User: The target is a glycosyltransferase family 2 protein from Corallococcus carmarthensis.

Target sequence: MSNPTPKRPRVSVVIPAFNVERYLGAALASALGQTVEDVEVVVVDDGSTDGTVAVARGQGDARVRVFENERNQGPARTRNVAIEQARGEWIAILDADDWWKQDRLERLLGNRPANDVP

Starting binder sequence: MLERLLRRAVDRLNRELRREGIAVRLFLEETPRGYLISHIPRREDEDDDRRSAAAGRQGMVFPYPRPGDDPEAVVAEMIRVARAAVADEVAKRQ

In silico complex, binder last:
């Protein structure tokens, strides 16, 4: 059985993270649990000093990609790093201390087809 | 030009939200992958301006339009998505 060519995700959920070990798990769960299943989650850690990176890397879902800034650079820069790493056609930004209802991406993108040709 | 149309549309939506007493403020910026329309998740604390400087922003990056796209239709779609995001934010605060 041949390995398929990797597909571009429909959506990249980008999560800039800094010292959010208490909250990041819920944010990740809400992004991974979307009714839009063809997602990747891109976490960029902005030089956290708590367990934030461990939470991100311990998720156990292959759709999660984790990047680390060498030092704190602020939320806007960290967000843009995440956007640059994103591979999805659509990019949605989720704060690491927040969460989405399961159908958020479906409702936002619902009637618009993906830019990819299936 | 698409950016000018989009700026005017976002400004109009922000005025509408203020008139309706909805405490959500939208921001428009350019990113490497497209235009971002974002908002700051609101807490019940009174110092929203100070918190907006410290808090992250949520939103959608809309890809730059392709040749042949109707600029007004693209802006309308971006605004529709922004309204949906505002509605979700308002619902979460209740």
């Amino acid at each position: 059985m041949s390995n398929p060519t990797p597909k571009r995700p429909r959506v990249s959920v980008v999560i800039p993270a800094f010292n959010v070990e208490r909250y990041l798990g819920a944010a990740l769960a809400s992004a991974l649990g979307q009714t839009v299943e063809d997602v990747e989650v891109v976490v960029v850690d902005d030089g956290s000093t708590d367990g934030t990176v461990a939470v991100a890397r311990g998720q156990g879902d292959a759709r999660v990609r984790v990047f680390e800034n060498e030092r704190n650079q602020g939320p806007a820069r960290t967000r843009n790093v995440a956007i640059e790493q994103a591979r999805g056609e659509w990019i949605a930004i989720l704060d690491a201390d927040d969460w989405w209802k399961q159908d958020r991406l479906e409702r936002l993108l619902g009637n618009r087809p993906a830019n990819d040709v299936p | 030009m698409l950016e000018r149309l989009l700026r005017r549309a976002v400004d109009r939506l922000n005025r509408e939200l203020r008139r309706e007493g909805i405490a959500v403020r939208l921001f428009l910026e350019e990113t490497p992958r497209g235009y971002l329309i974002s908002h700051i998740p609101r807490r019940e604390d009174e110092d929203d301006d100070r918190r907006s400087a410290a808090a992250g922003r949520q939103g959608m990056v809309f890809p730059y339009p392709r040749p042949g796209d109707d600029p007004e239709a693209v802006v309308a779609e971006m605004i529709r998505v922004a309204r949906a995001a505002v509605a979700d934010e308002v619902a979460k605060r209740q």

Expert: All structures and outcomes discussed here are computed predictions, with no experimental check.

User: The binder's loop residue M60 rests against the target's W90, A92, L108 and L109. What would you expect M60I to do to binding strength, if anything?

Expert: Probably strengthen it, so this variant becomes the reference, the best design so far. I60 keeps the same partners, and the binder's Q58 gains contact with the target's L94. The branched, less flexible isoleucine may fit this hydrophobic patch more snugly.

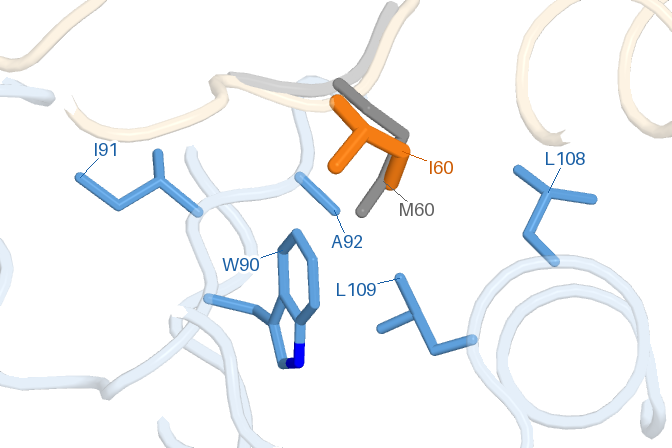
M60I near the target's W90, A92, L108 and L109, with the old side chain gray, the new one orange and target residues blue. Throughout, dashed lines are the polar contacts of just the one model drawn; some don't hold up in repeat predictions, and the text doesn't count them.

User: The binder's loop residue R33 touches the target's I83 and I91, hydrogen-bonds to the backbone of I83 and A86, and lies near the like-charged R8. Its helix residue R80 grazes the target's L108. Would R33W/R80W make binding worse or better?

Expert: Far worse, by prediction. W33 touches the target's I83 and E84 without those hydrogen bonds, W80 meets N111, R112 and P113, and the binder repositions. Either bulky ring could be responsible.

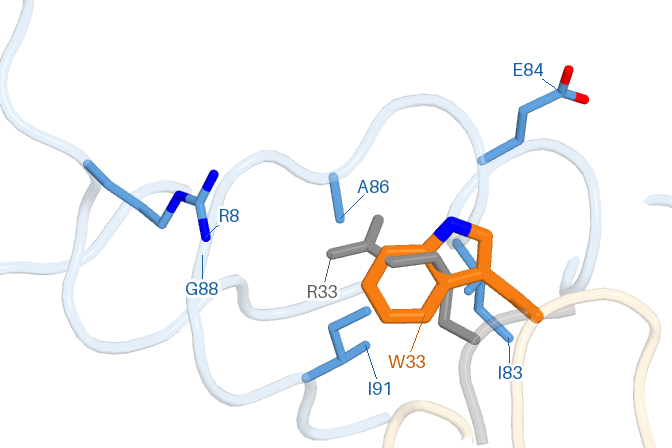
R33W with the target's I83, E84, A86 and I91.

User: The binder's loop residue V61 touches the target's I91, and their backbones hydrogen-bond. Claim: V61L binds better than the reference. Agree or disagree?

Expert: Disagree; it is predicted to bind worse. L61 keeps I91 and reaches the target's I83, but the binder's T31, P32 and R33 each lose a contact. The longer side chain probably crowds them.

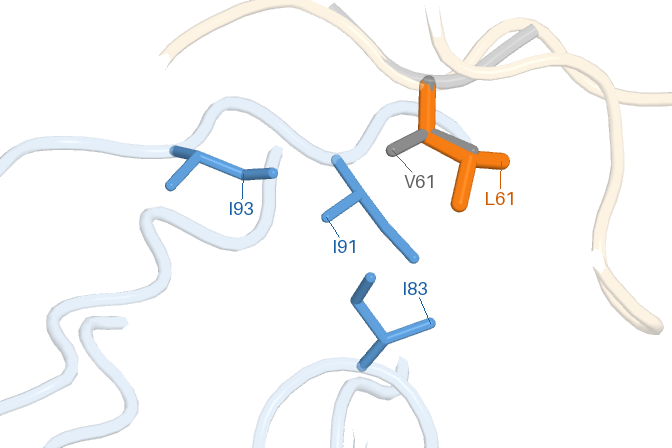
V61L with the target's I83, I91 and I93.

User: Is V61Y, at that same position against the target's I91, expected to increase affinity?

Expert: No; a large decrease is expected. Y61 keeps the backbone bond and also touches I83, but the binder shifts, and its Q58 loses the target's L94, D95 and W100. The ring seems too large for this space.

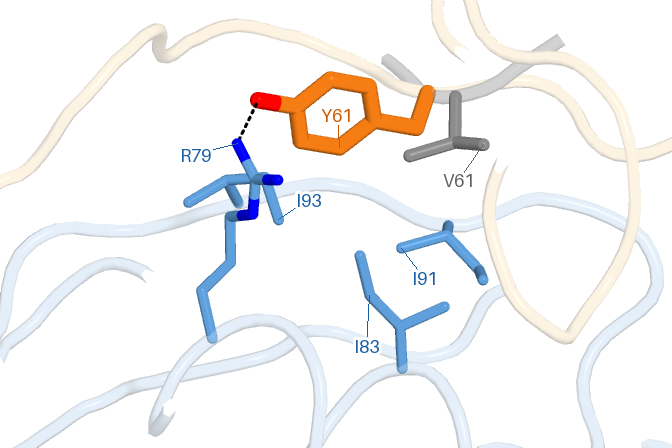
V61Y with the target's R79, I83, I91 and I93.

User: The binder's loop residue E44 has no lasting target contact. Explain what E44R does to binding.

Expert: It leaves predicted binding about unchanged, so the reference stays. R44 also finds no partner, which probably explains why reversing the charge matters little. A salt bridge appears between the binder's R51 and the target's D97, without evident benefit.

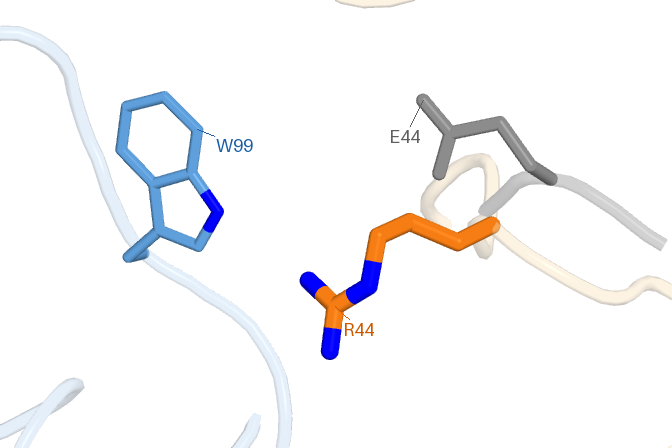
E44R with the target's W99.

User: The binder's R33 hydrogen-bonds to the target's backbone at I83 and A86, and its loop residue A55 brushes the target's P75. Could R33F/A55D cost the binder some grip?

Expert: Yes, the modelled grip loosens greatly. D55 forms a salt bridge with the target's R79, but F33 touches I83 and E84 without hydrogen bonding. Both variants with a ring at 33 lose those bonds, a plausible cause, though each carries a second replacement.

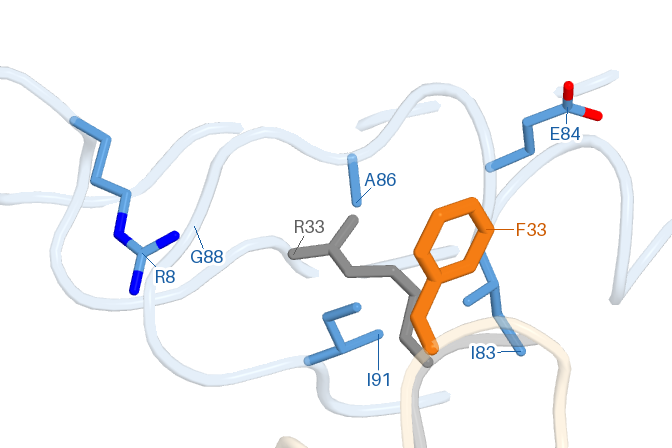
R33F with the target's I83, E84, A86 and I91.

User: Back to the binder's V61, which lies against the target's I91. What would you expect from V61F?

Expert: Probably much weaker binding. F61 adds contact with the target's I83, but the binder moves, its R33 leaves I91, and its Q58 leaves L94 and D95. All three larger side chains fare worse than valine, suggesting tight space.

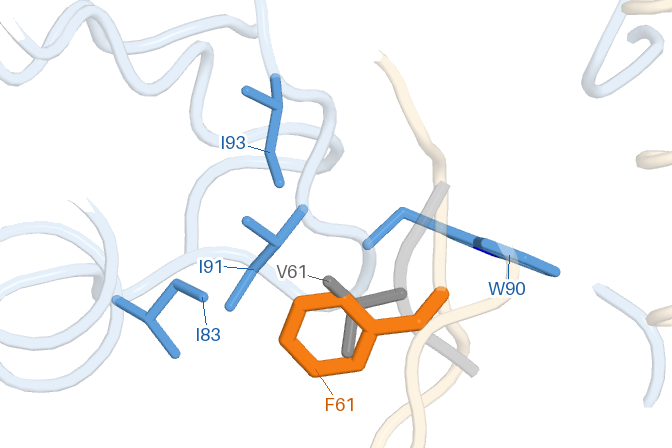
V61F with the target's I83, W90, I91 and I93.

User: The binder's R33 bonds to the target's I83 and A86 backbone. Its loop residue Q58 touches the target's L94 and D95 and hydrogen-bonds to D98 and W100. Hypothetically, would R33K/Q58G make binding worse or better?

Expert: Better, by prediction, and this variant becomes the reference. K33 keeps both backbone bonds, adds the target's E84 and no longer sits close to R8. G58 hydrogen-bonds through its backbone to the target's D95, while the binder's R57 touches D95 and forms a salt bridge with D97. Less repulsion or a more pliable loop could explain the gain; neither replacement is tested alone.

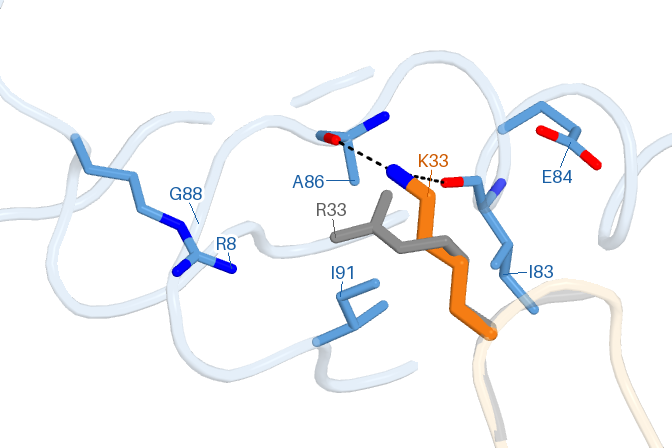
R33K with the target's R8, I83, E84, A86 and I91.

User: The binder's strand residue H39 makes no persistent target contact. Claim: H39W improves on the reference. Agree or disagree?

Expert: Disagree; predicted binding is worse. W39 only skims the target's R104, while the binder's P32, A55 and I60 lose N80, P75 and L108, respectively. The bulky ring may disturb how the binder sits.

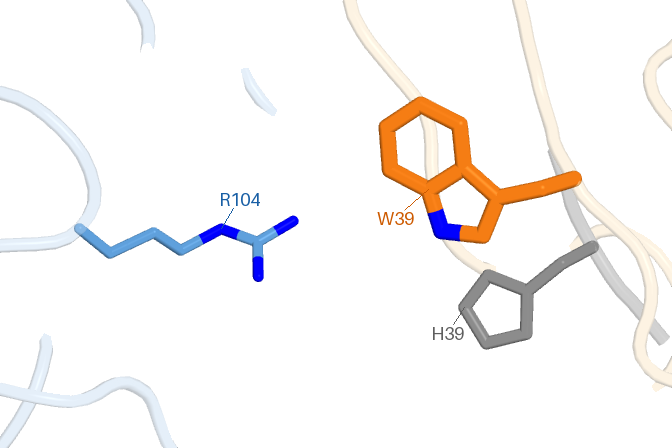
H39W with the target's R104.

User: In the reference, A55 rests on the target's P75 and A76, and loop residue F62 on the target's W90 and V117. Is A55R/F62A expected to increase affinity?

Expert: No; a large decrease is expected. R55 has no stable partner, A62 retains only W90, and the binder's I60 loses the target's L109. Lost hydrophobic contact is a likely cause, but this variant cannot apportion it between the replacements.

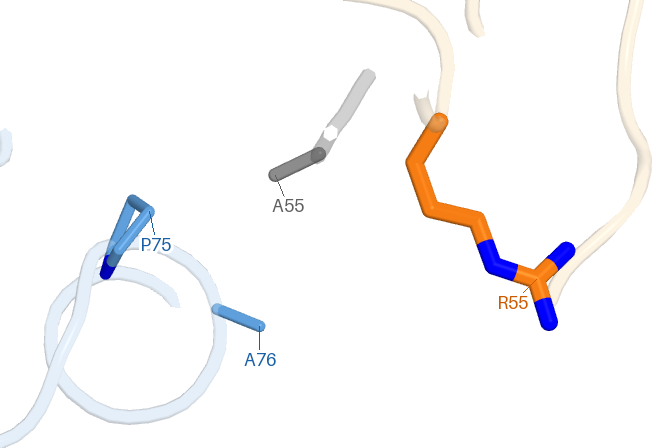
A55R with the target's P75 and A76.

User: The binder's helix residue A87 has no regular target partner. Explain what A87D does to binding.

Expert: Predicted binding stays about the same. D87 has no partner either, so the added charge probably stays clear of the interface.

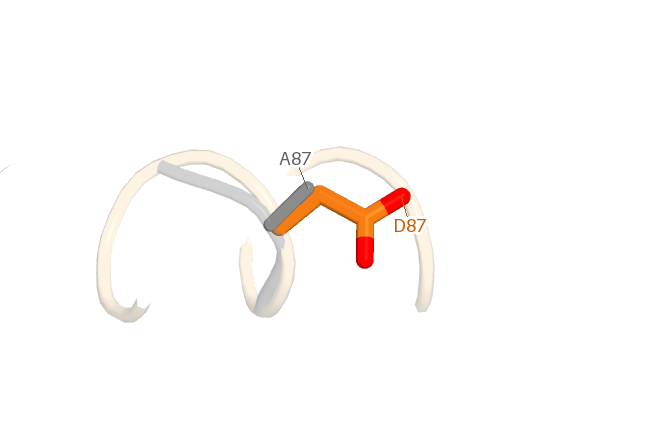
A87D, with no target residue near enough to draw.

User: The binder's loop residue R66 touches the target's N115 and hydrogen-bonds to its backbone. Could R66F cost some grip?

Expert: Yes, the predicted grip loosens. F66 makes no lasting contact and the binder's A55 loses the target's P75, although its P63 gains W90 and its P67 gains N115. These mixed changes do not clearly explain the decline.

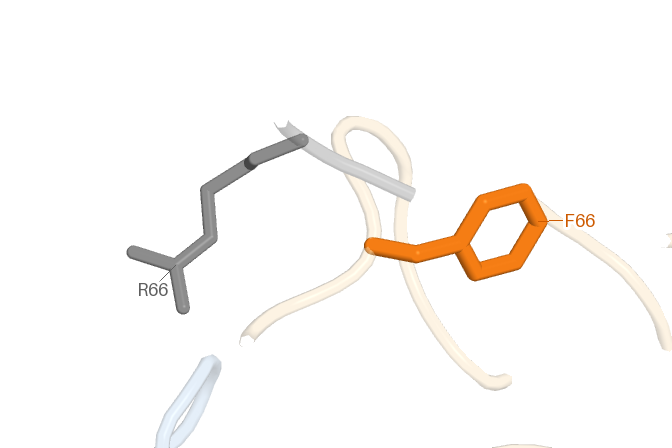
R66F, with the old binder overlaid on the new pose and no target residue near enough to draw.

User: The binder's loop residue R50 has no sustained target contact, while its F62 lies against the target's W90 and V117. What would you expect from R50P/F62A?

Expert: Probably much weaker binding. P50 finds no partner, and A62 loses V117 and scarcely reaches W90. Suspicion falls on F62A, shared with A55R/F62A, though proline could also alter the loop.

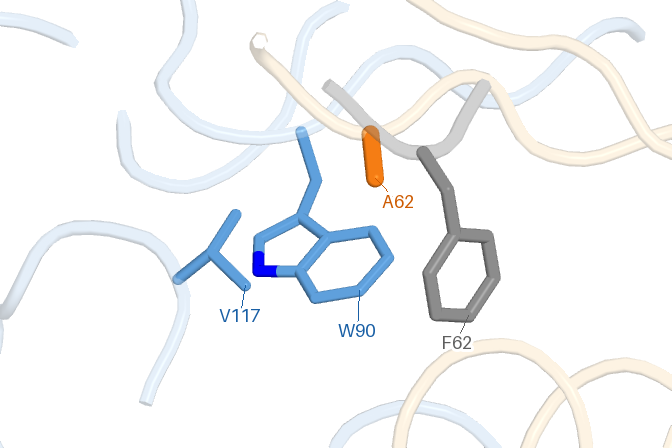
F62A with the target's W90 and V117.

User: Would F62A alone, shortening that side chain against the target's W90 and V117, make binding worse or better?

Expert: Far worse, by prediction, so this replacement suffices for a large loss. A62 hardly reaches W90, and distant contacts go too: the binder's K33 loses its bond to I83, E77 its salt bridge with R112, and A84 its contact with L108. The phenyl ring probably anchors the loop and steadies the wider interface.

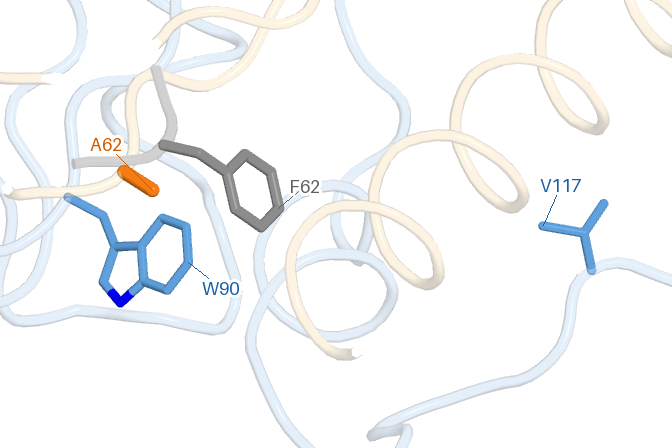
F62A alone, with the target's W90 and V117.

User: The binder's loop residue D49 holds no contact with the target. Claim: D49S binds better than the reference. Agree or disagree?

Expert: Disagree; it is predicted to be about equal. S49 also stays unengaged, so this charge seems dispensable.

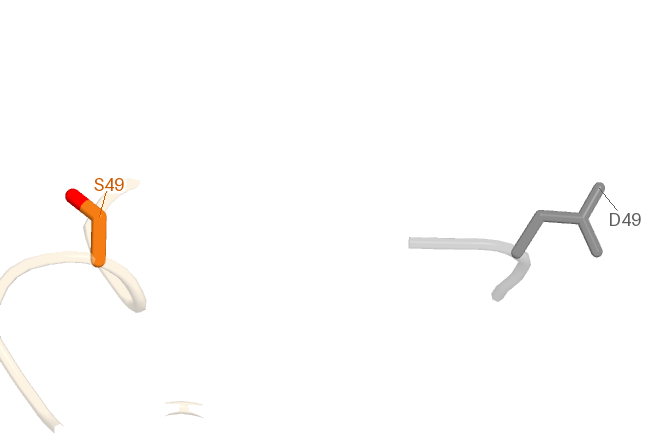
D49S, with the old binder overlaid on the new pose and no target residue near enough to draw.

User: The binder's G58 makes a backbone hydrogen bond to the target's D95, and its R66 bonds to the target's N115. Is G58L/R66L expected to increase affinity?

Expert: No; a large decrease is expected. L58 loses the D95 bond and just grazes the target's R104, while L66 touches N115 without hydrogen bonding. Leucine may prevent a backbone shape that glycine allows, but the two effects are not separated.

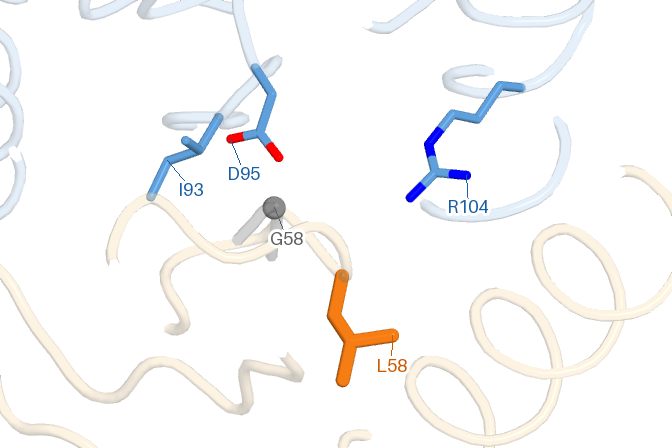
G58L with the target's I93, D95 and R104.

User: The binder's helix residue A91 lacks a consistent target contact. Explain what A91E does to binding.

Expert: It leaves predicted binding essentially unchanged, so it is not kept. E91 does form a salt bridge with the target's K101, but such a pair may gain little over contact with water.

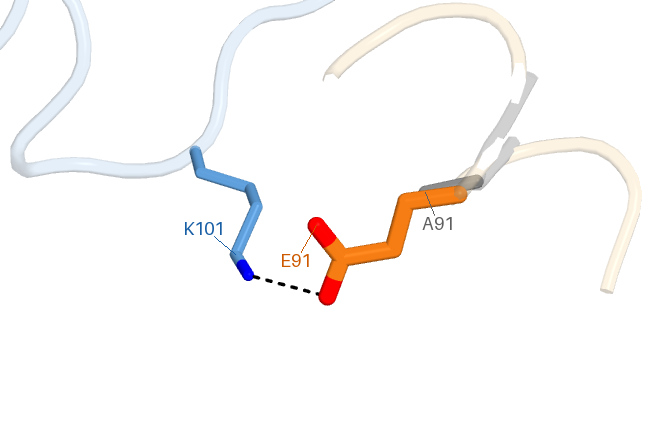
A91E with the target's K101.

User: In the reference, R80 hydrogen-bonds to the backbone of the target's L108 and sits near its positively charged R112. Could R80K cost some grip?

Expert: No, the modelled grip stays about as before. K80 has no lasting contact, so losing the bond and escaping the repulsion may cancel out.

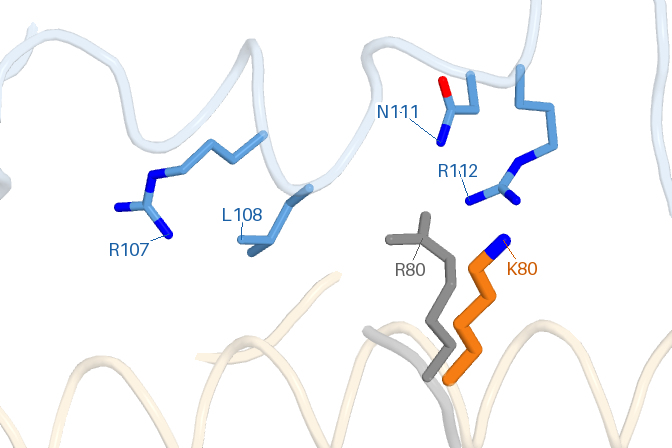
R80K with the target's R107, L108, N111 and R112.

User: What would you expect R66M to do, given the binder's R66 touches and hydrogen-bonds to the target's N115?

Expert: Probably almost nothing. M66 loses N115 just as F66 does, yet without a predicted penalty. That contact therefore seems dispensable, and phenylalanine's cost may come from its rigid bulk.

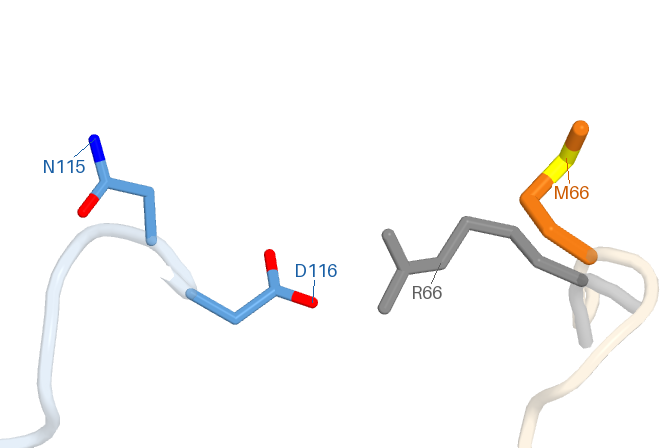
R66M with the target's N115 and D116.

User: Which design is best overall?

Expert: The one carrying R33K/Q58G/M60I. It is predicted to bind far better than the start, with a confidently modelled interface.

Final sequence: MLERLLRRAVDRLNRELRREGIAVRLFLEETPKGYLISHIPRREDEDDDRRSAAAGRGGIVFPYPRPGDDPEAVVAEMIRVARAAVADEVAKRQ

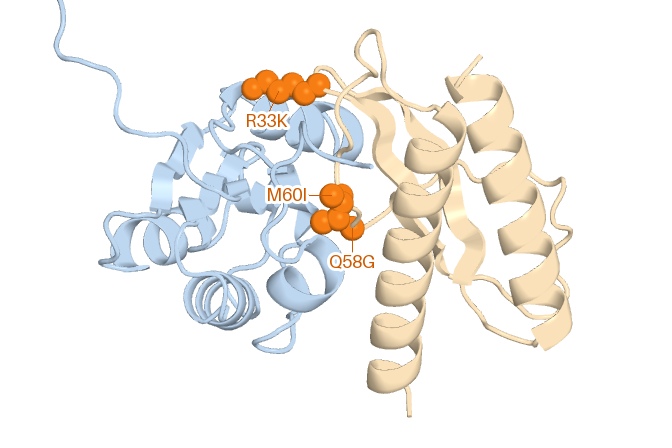
The final complex, with the target pale blue, the binder pale orange and side chains that differ from the start as orange spheres.

User: What does this target want from a binder?

Expert: The predictions favor a closely fitted loop whose G59 and V61 pair with the target's backbone at I93 and I91. They prefer isoleucine to methionine at binder position 60, against the target's W90, A92, L108 and L109, a compact valine at 61, and phenylalanine at 62 over W90 and V117. They also favor lysine at 33, bonding to the target's I83 and A86 backbone, together with glycine at 58 beside D95.

Salt bridges surround this core: the binder's E29 with R79, R57 with D97, E77 with R112, D88 with R104 and R107, and K92 with D98. None is tested by direct replacement.

The predictions argue against enlarging 61, trimming 62 to alanine, or placing tryptophan at 39 or phenylalanine at 66. Rings at 33 and leucine at 58 are suspect, though seen only in paired replacements. Changing charge at 44, 49, 87 or 91 brings no predicted gain.